Mutating a minibinder against a cyanobacterial tail fiber protein

The target was a tail fiber protein from Cyanophyceae, possibly a single domain of it: MTQETETNLETTALPVIQGVPIGTILPYGGDVYASSVRVSLANQGWLVCDGEQYDVTDYPDLSQVIGFFFGGNLRNQFNVPDLRGMFLRGVDGGAGKDPDAKSRVALVNGGNTGDNVGSYQQDEFKTHNHKIMLWPRSFRGADGDDKPYDNQGSVDGSTSDSGGNETRPKNIYVNYIIKAKNV

The starting minibinder: MKARINEKGEYVIEITAEHEGKTYTYNFTFKEEKLQEAYLELQRKIAPFPQEFGREIFFMFLEALEIADKLA

Predicted starting complex, target first:
């Protein structure tokens, strides 16, 4: 009698599906206005980066990873980033590419400042100037004649306004989402 | 874990936890206005560890703050 029927499929562990790390921020091309879309994203472990505040116990992994970097009460409620209308920039981390890294501020109360994740920096022009030559007004002498001062040529003036409401490159809107939970 | 506010108004927090048979002890002393910097220090200390251990330490720190606040 020679029956071998050890045909067992070894019960292997279920495949480990490695998602992106908790705290990963990704662009999202879908609309997020509808609450049903936000609920669907949350069921998949993603929150919209709209600055919403959450209890640390509702998102324990996310709160551990991002803490209060983007604001909160520094106790039991933390914010996701508010990335609406924002450009992202890599943390300088001593690379010297952001010359103002140490002066960055908190966007909201409780958030990070300086060369740290979550800090905010306003738009700015790099220092520049433009030389112009203006004729200074002469003072009127006692006899009513205009007499030029022998000065160095220029006086302060200002041009008409140029530009718009902010400094920006061409851009396209997307939403941002953050990985908050493994599902 | 040990948590209090000292005579200088500083939080004094000691967190002790075990991971894979090793004991880790984390100590913090800071005033309330430096709490955000304390969180940065905490996050940097726990970042090398698996997320489950890091989460444990993070929540122990939150509990330590609550305990210290109630004792004051």
């Amino acid at each position: 009698m020679t029956q071998e029927t050890e045909t067992n499929l070894e019960t292997t562990a279920l495949p480990v599906i490695q998602g992106v790390p908790i705290g990963t921020i990704l662009p999202y091309g879908g609309d997020v206005y509808a609450s049903s879309v936000r609920v669907s994203l949350a069921n998949q472990g993603w929150l919209v980066c709209d600055g919403e505040q959450y209890d640390v116990t509702d998102y324990p992994d996310l709160s551990q990873v991002i803490g209060f970097f983007f604001g909160g009460n520094l106790r039991n409620q933390f914010n996701v980033p508010d990335l609406r209308g924002m450009f992202l920039r890599g943390v300088d981390g001593g690379a010297g590419k952001d010359p103002d890294a140490k002066s960055r501020v908190a966007l909201v109360n409780g958030g990070n400042t300086g060369d740290n994740v979550g800090s905010y920096q306003q738009d700015e022009f790099k220092t520049h100037n433009h030389k112009i030559m203006l004729w200074p007004r002469s003072f009127r002498g006692a006899d009513g004649d205009d007499k030029p001062y022998d000065n160095q040529g220029s006086v302060d003036g200002s041009t008409s306004d140029s530009g718009g409401n902010e400094t920006r490159p061409k851009n396209i809107y997307v939403n941002y989402i953050i990985k908050a939970k493994n599902v | 874990m040990k948590a209090r506010i000292n005579e200088k108004g500083e939080y004094v927090i000691e967190i002790t936890a075990e991971h894979e048979g090793k004991t880790y002890t984390y100590n913090f002393t800071f005033k309330e206005e430096k709490l955000q910097e304390a969180y940065l220090e905490l996050q940097r200390k726990i970042a090398p560890f698996p997320q489950e251990f890091g989460r444990e330490i993070f929540f122990m720190f939150l509990e330590a703050l609550e305990i210290a606040d109630k004792l004051a």

All structures and effects on binding described here came from computation, not measurement.

Step 1. F58V, in the binder's second helix, greatly reduced predicted binding. The phenylalanine had rested against target S63, Q64 and G67, whereas the valine variant could not be placed reliably on the target. A short, branched side chain probably could not cover the surface that the flat ring had. The starting design remained the incumbent.

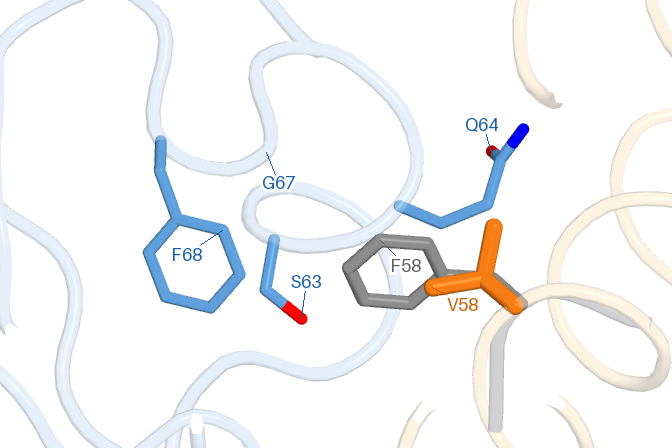
F58V, overlaid on the earlier design's pose near target S63, Q64, G67 and F68, with the old side chain gray, the new one orange and target residues blue. The close-ups each come from a single predicted structure, whose polar contacts are dashed; the text follows the consensus of the predictions, so the two can differ.

Step 2. Q43L/L62A ranked far worse and was dropped. In the first helix, binder Q43 had hydrogen bonded to the backbone of target Q64 and leaned on F69. In the second, L62 had packed against target V56 and F68. The variant's position was uncertain, and either the lost polar group or the smaller hydrophobic side chain could have been responsible.

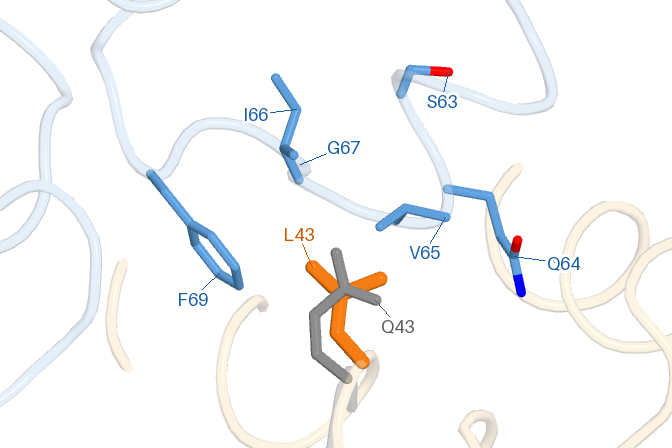
Q43L beside target Q64, V65 and F69.

Step 3. With Y11V/Q36L, predicted binding was essentially unchanged. Binder Y11, on the second strand, gave up its hydrogen bond to target R75. Q36, in the first helix, traded hydrogen bonds to target N112 and the backbone of F68, G110 and G111 for leucine packing on G111 and N112. Those bonds seemed dispensable, unless the mutations offset each other. The incumbent stayed.

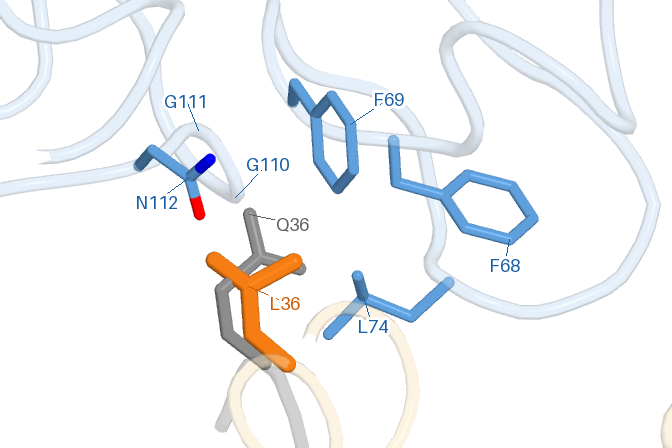
Q36L near target F68, G110, G111 and N112.

Step 4. F59A was predicted to be deleterious and was not kept. This second-helix phenylalanine had covered target V56 and P60, and alanine made no lasting contact. Neighboring binder F58 also lost touch with target G67. The likely cost was leaving a nonpolar patch of the target uncovered.

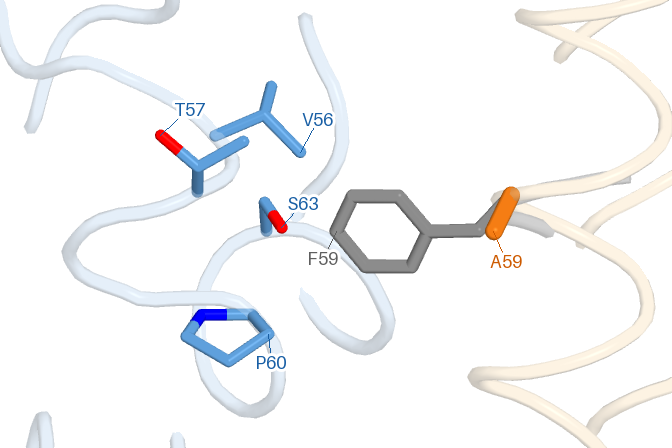
F59A facing target V56, T57 and P60.

Step 5. Q43R/Q51L improved predicted binding and became the incumbent. Binder R43 hydrogen bonded to the backbone of target V65 instead of Q64, and packed on V65 as well as F69. Arginine may suit this spot because it combines a long aliphatic stem with a hydrogen-donating tip. In the second helix, L51 still lay against target D61, but the glutamine's bond to that residue's backbone gave way to one from the binder's main chain to Q64. Binder F59 also reached target T57. Neither mutation could be credited separately.

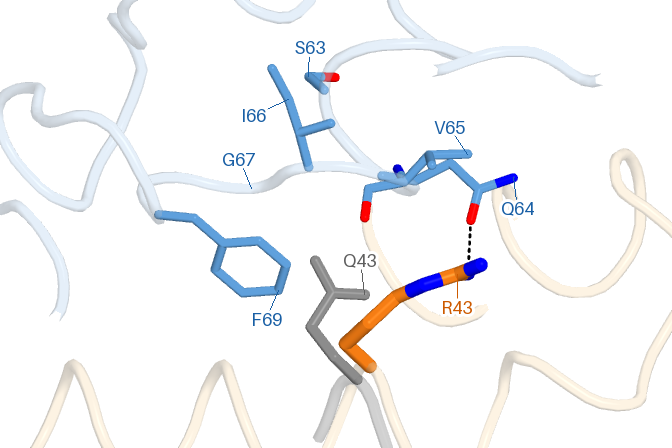
Q43R alongside target Q64, V65 and F69.

Step 6. F59E was expected to hurt binding severely, so it was rejected. Where the ring had spanned target V56, T57 and P60, glutamate only grazed P60. As with alanine, the packing was lost, and placing a charge against a largely nonpolar surface may have added a further penalty.

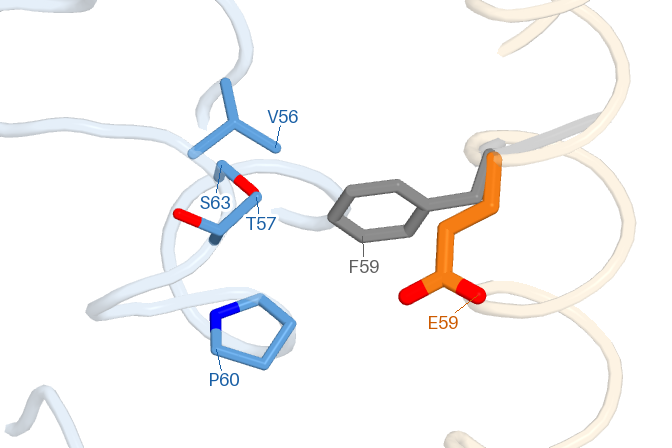
F59E opposite target V56, T57 and P60.

Step 7. E32D/R55E ranked far below the incumbent. Binder E32, in a loop, had formed a salt bridge with target R75, while R55, in the second helix, had paired with target D61 and packed on P60. The variant had no dependable binding mode. Reversing a charge beside D61 plausibly caused repulsion, though the shorter reach of aspartate at 32 could also have mattered.

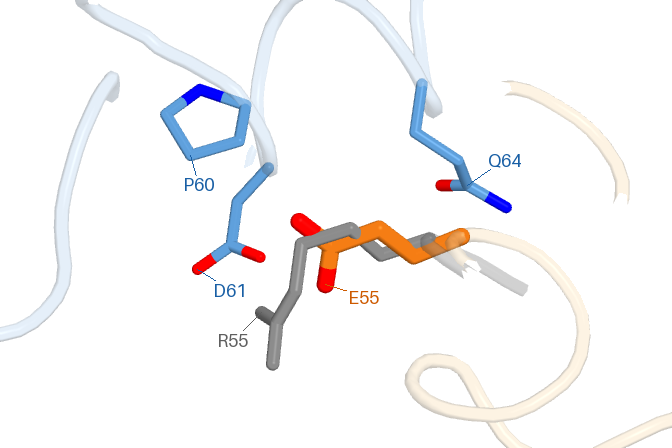
R55E near target P60, D61 and Q64.

Step 8. For G54L/F59W, predicted binding fell sharply, and the pair was discarded. Binder G54, in the second helix, had only brushed target Q64, and F59 had sat on V56, T57 and P60. Both mutations added bulk, so crowding was a possible cause, but the modelled complex was too uncertain to show it.

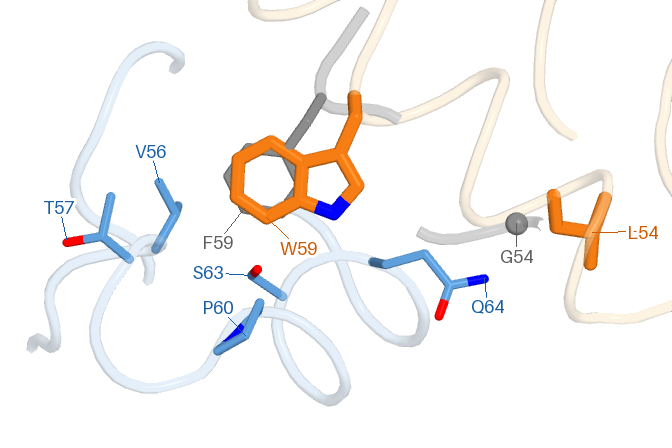
G54L and F59W with target V56, T57, P60 and Q64.

Step 9. Y39R/R43F was predicted to be strongly deleterious, leaving the incumbent in place. Binder Y39, in the first helix, had packed on target F68 and L74 and hydrogen bonded to the L74 backbone; arginine kept only the F68 contact. F43 lay on target G67 and F69 but could not make the bond to the V65 backbone. Each position thus lost a way of combining packing with hydrogen bonding.

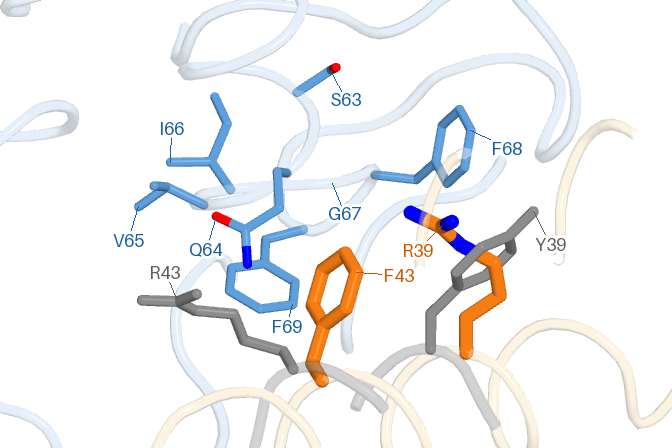
Y39R and R43F near target V65, G67, F68 and F69.

Step 10. L40I ranked better and was carried forward. In the first helix, leucine had touched target F69 and N112, whereas isoleucine settled against N112 and N116. Binder Q36 gained a hydrogen bond to the backbone of target G111, and the main chain of binder R55 gained one to Q64. Since the two side chains are isomers, the benefit probably came from shape.

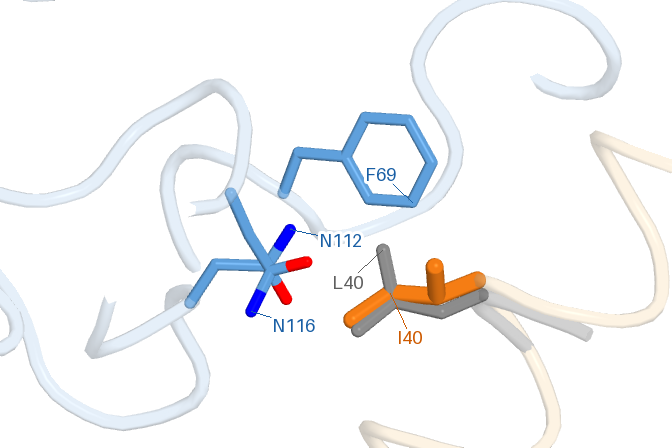
L40I among target F69, N112 and N116.

Step 11. L65E reduced predicted binding considerably and was set aside. This second-helix leucine had packed on target R75, and glutamate kept that contact while adding a salt bridge. Elsewhere, however, binder Y39 lost its packing on target L74, I40 left N112, and Q36 lost its bond to G111. The new charge pair apparently did not compensate for a looser fit along the first helix.

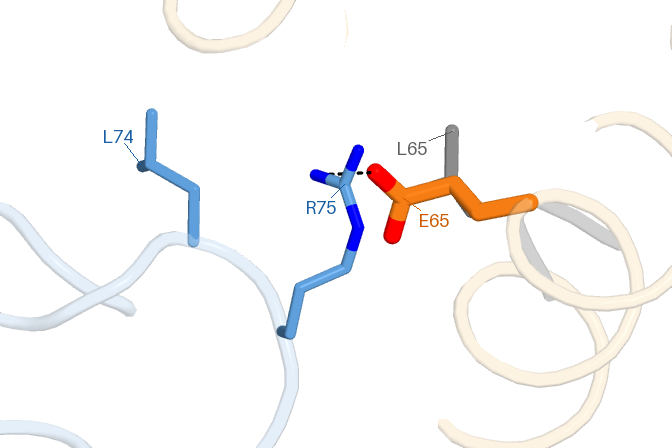
L65E next to target L74 and R75.

Step 12. R43K/L51I ranked worse, so the incumbent held. Lysine preserved the positive charge and the packing on target V65 and F69, but not the hydrogen bond to the V65 backbone. Isoleucine touched target I22 and D61, while the main-chain bonds from binder positions 51 and 55 to target Q64 disappeared. These lost hydrogen bonds may have outweighed the added packing.

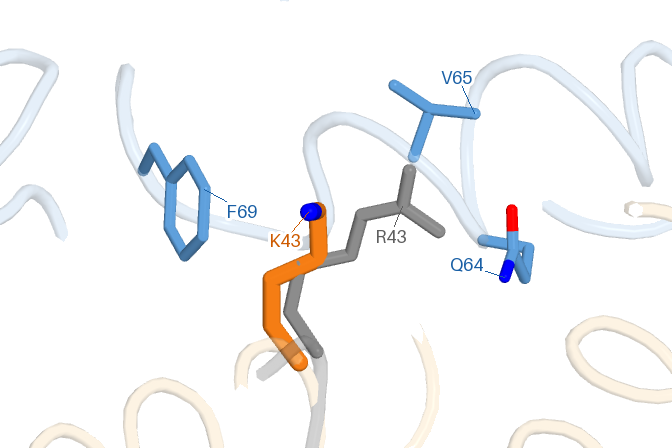
R43K by target Q64, V65 and F69.

Step 13. R43N/F59Y was expected to hurt greatly and went no further. Asparagine is much shorter than the arginine that had reached target V65 and F69, and tyrosine added a hydroxyl to the ring that had covered V56, T57 and P60. With no trustworthy placement of the variant, the cause stayed unresolved.

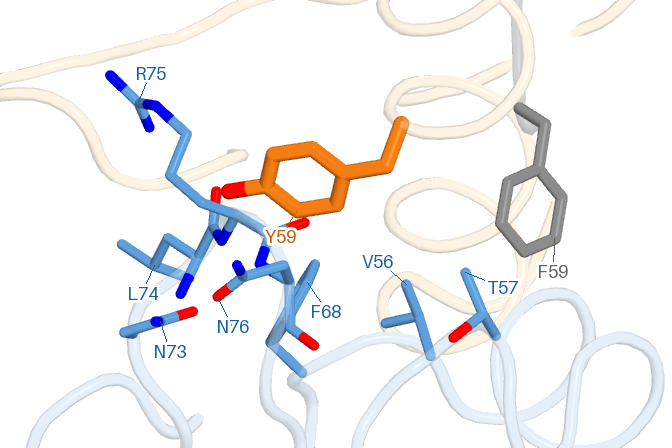
F59Y, overlaid on the earlier design's pose, with target V56, T57, F68, L74 and R75.

Step 14. Y11Q/F59V left predicted binding much reduced and was not adopted. It replaced both the tyrosine bonded to target R75 and the ring on V56, T57 and P60, and no convincing complex emerged. Position 59 was the likelier cause, since shrinking it had been costly in step 4, whereas losing Y11 had been tolerated in step 3.

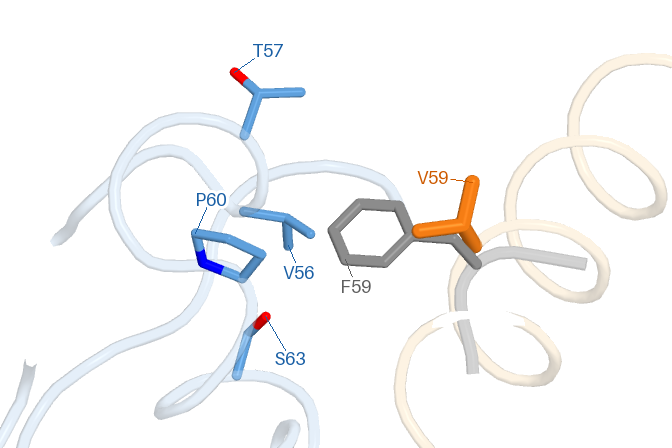
F59V across from target V56, T57 and P60.

Step 15. I15V/Q36S was predicted to be beneficial and became the incumbent. Binder position 15, on the second strand, had no persistent target contact before or after. Q36 had packed on target L74 and bonded to the backbone of G110 and G111, while serine merely skimmed L74, G110 and N112. The contacts did not explain the gain, though it agreed with the earlier hint that glutamine was dispensable here.

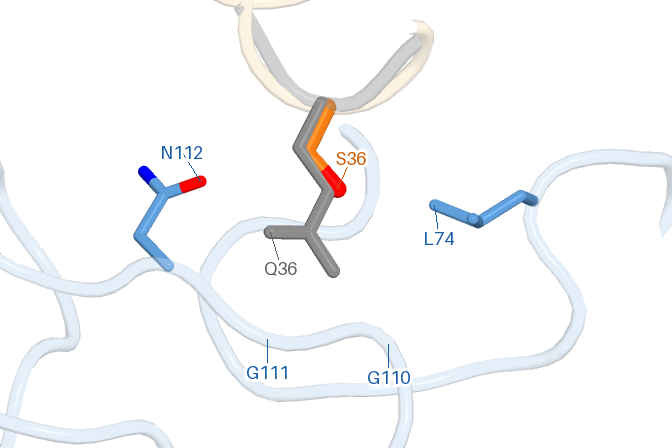
Q36S near target L74, G110, G111 and N112.

Step 16. L35A/L62V ranked much worse and was abandoned. In the first helix, alanine still touched target L74, as leucine had. V62 kept target F68 but exchanged V56 for R75. Binder Y39 also moved off target F68 and L74 and onto Q64, suggesting that the larger leucines, or one of them, had helped hold the tyrosine in place.

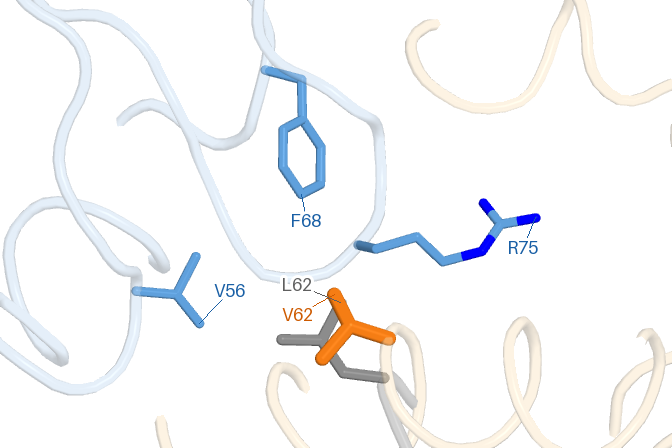
L62V with target V56, F68 and R75.

Step 17. With R43Y/F59Y, predicted binding dropped steeply, and the incumbent was retained. Y43 left target V65, bonding to the S63 backbone and packing on Q64, G67 and F69. Y59 bonded to the backbone of target V56 and stayed on V56 and P60, but lost T57. The main-chain bonds from binder L51 and R55 to target Q64 also vanished, so the new bonds may have come at the expense of the second helix's fit.

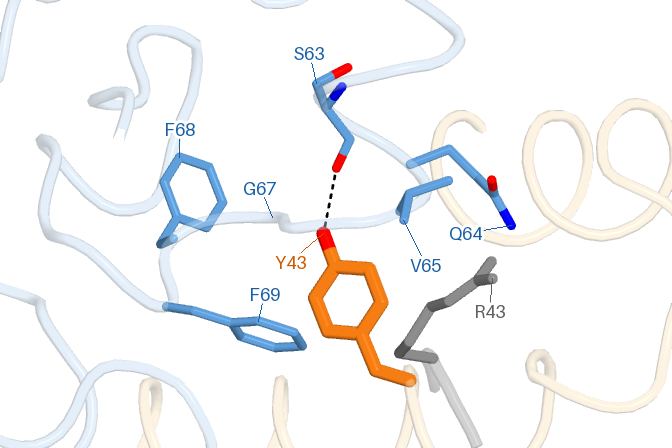
R43Y near target S63, Q64, V65, G67 and F69.

Step 18. R55Q was predicted to be deleterious and was not kept. Glutamine retained the packing on target P60 and the main-chain bond to Q64, but lost the salt bridge to D61. This isolated change pointed to the value of the positive charge, consistent with the larger drop when it was reversed alongside E32D.

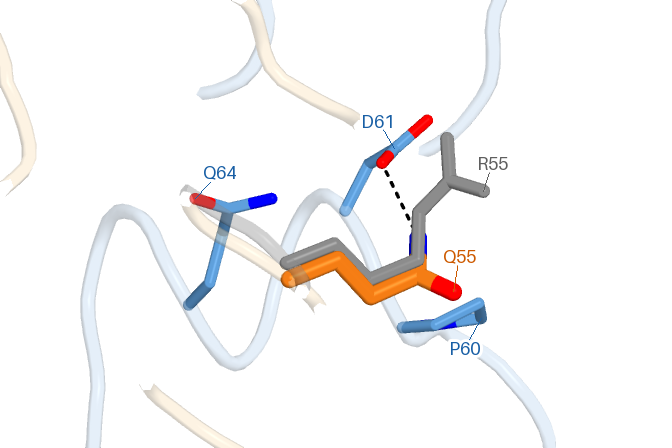
R55Q facing target P60, D61 and Q64.

The best design was the incumbent from step 15, carrying I15V/Q36S/L40I/Q43R/Q51L. It ranked far better than the start, and its interface was predicted with confidence: MKARINEKGEYVIEVTAEHEGKTYTYNFTFKEEKLSEAYIELRRKIAPFPLEFGREIFFMFLEALEIADKLA

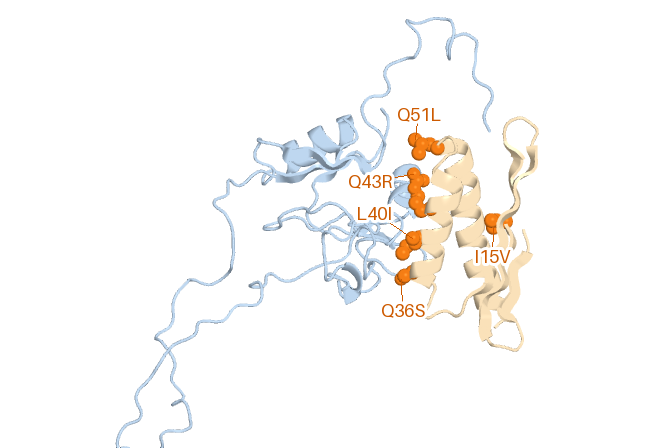
The final complex, with the target pale blue, the binder pale orange and side chains that differ from the start as orange spheres.

Against this target, the predictions favored a second helix with phenylalanine at 58, on target S63 and Q64, and at 59, on target V56, T57 and P60. They also favored arginine at 55 opposite target D61, and isoleucine over leucine at 40, against target N112 and N116.

Evidence from paired mutations was less direct. It supported binder R43 reaching the backbone of target V65, Y39 on target F68 and L74, and leucines at 35, 51 and 62 against target L74, D61 and V56/F68, respectively. Position 36 could be small. Binder Y11, E32 and D69 surrounded target R75 with polar partners, although Y11 appeared replaceable and D69 was never varied.

The predictions argued against shrinking either phenylalanine, removing the positive charge at 55, or putting glutamate at 59 or 65, even where it formed a salt bridge. Every variant that replaced F59 or R43 ranked lower, so the favored course was to keep both.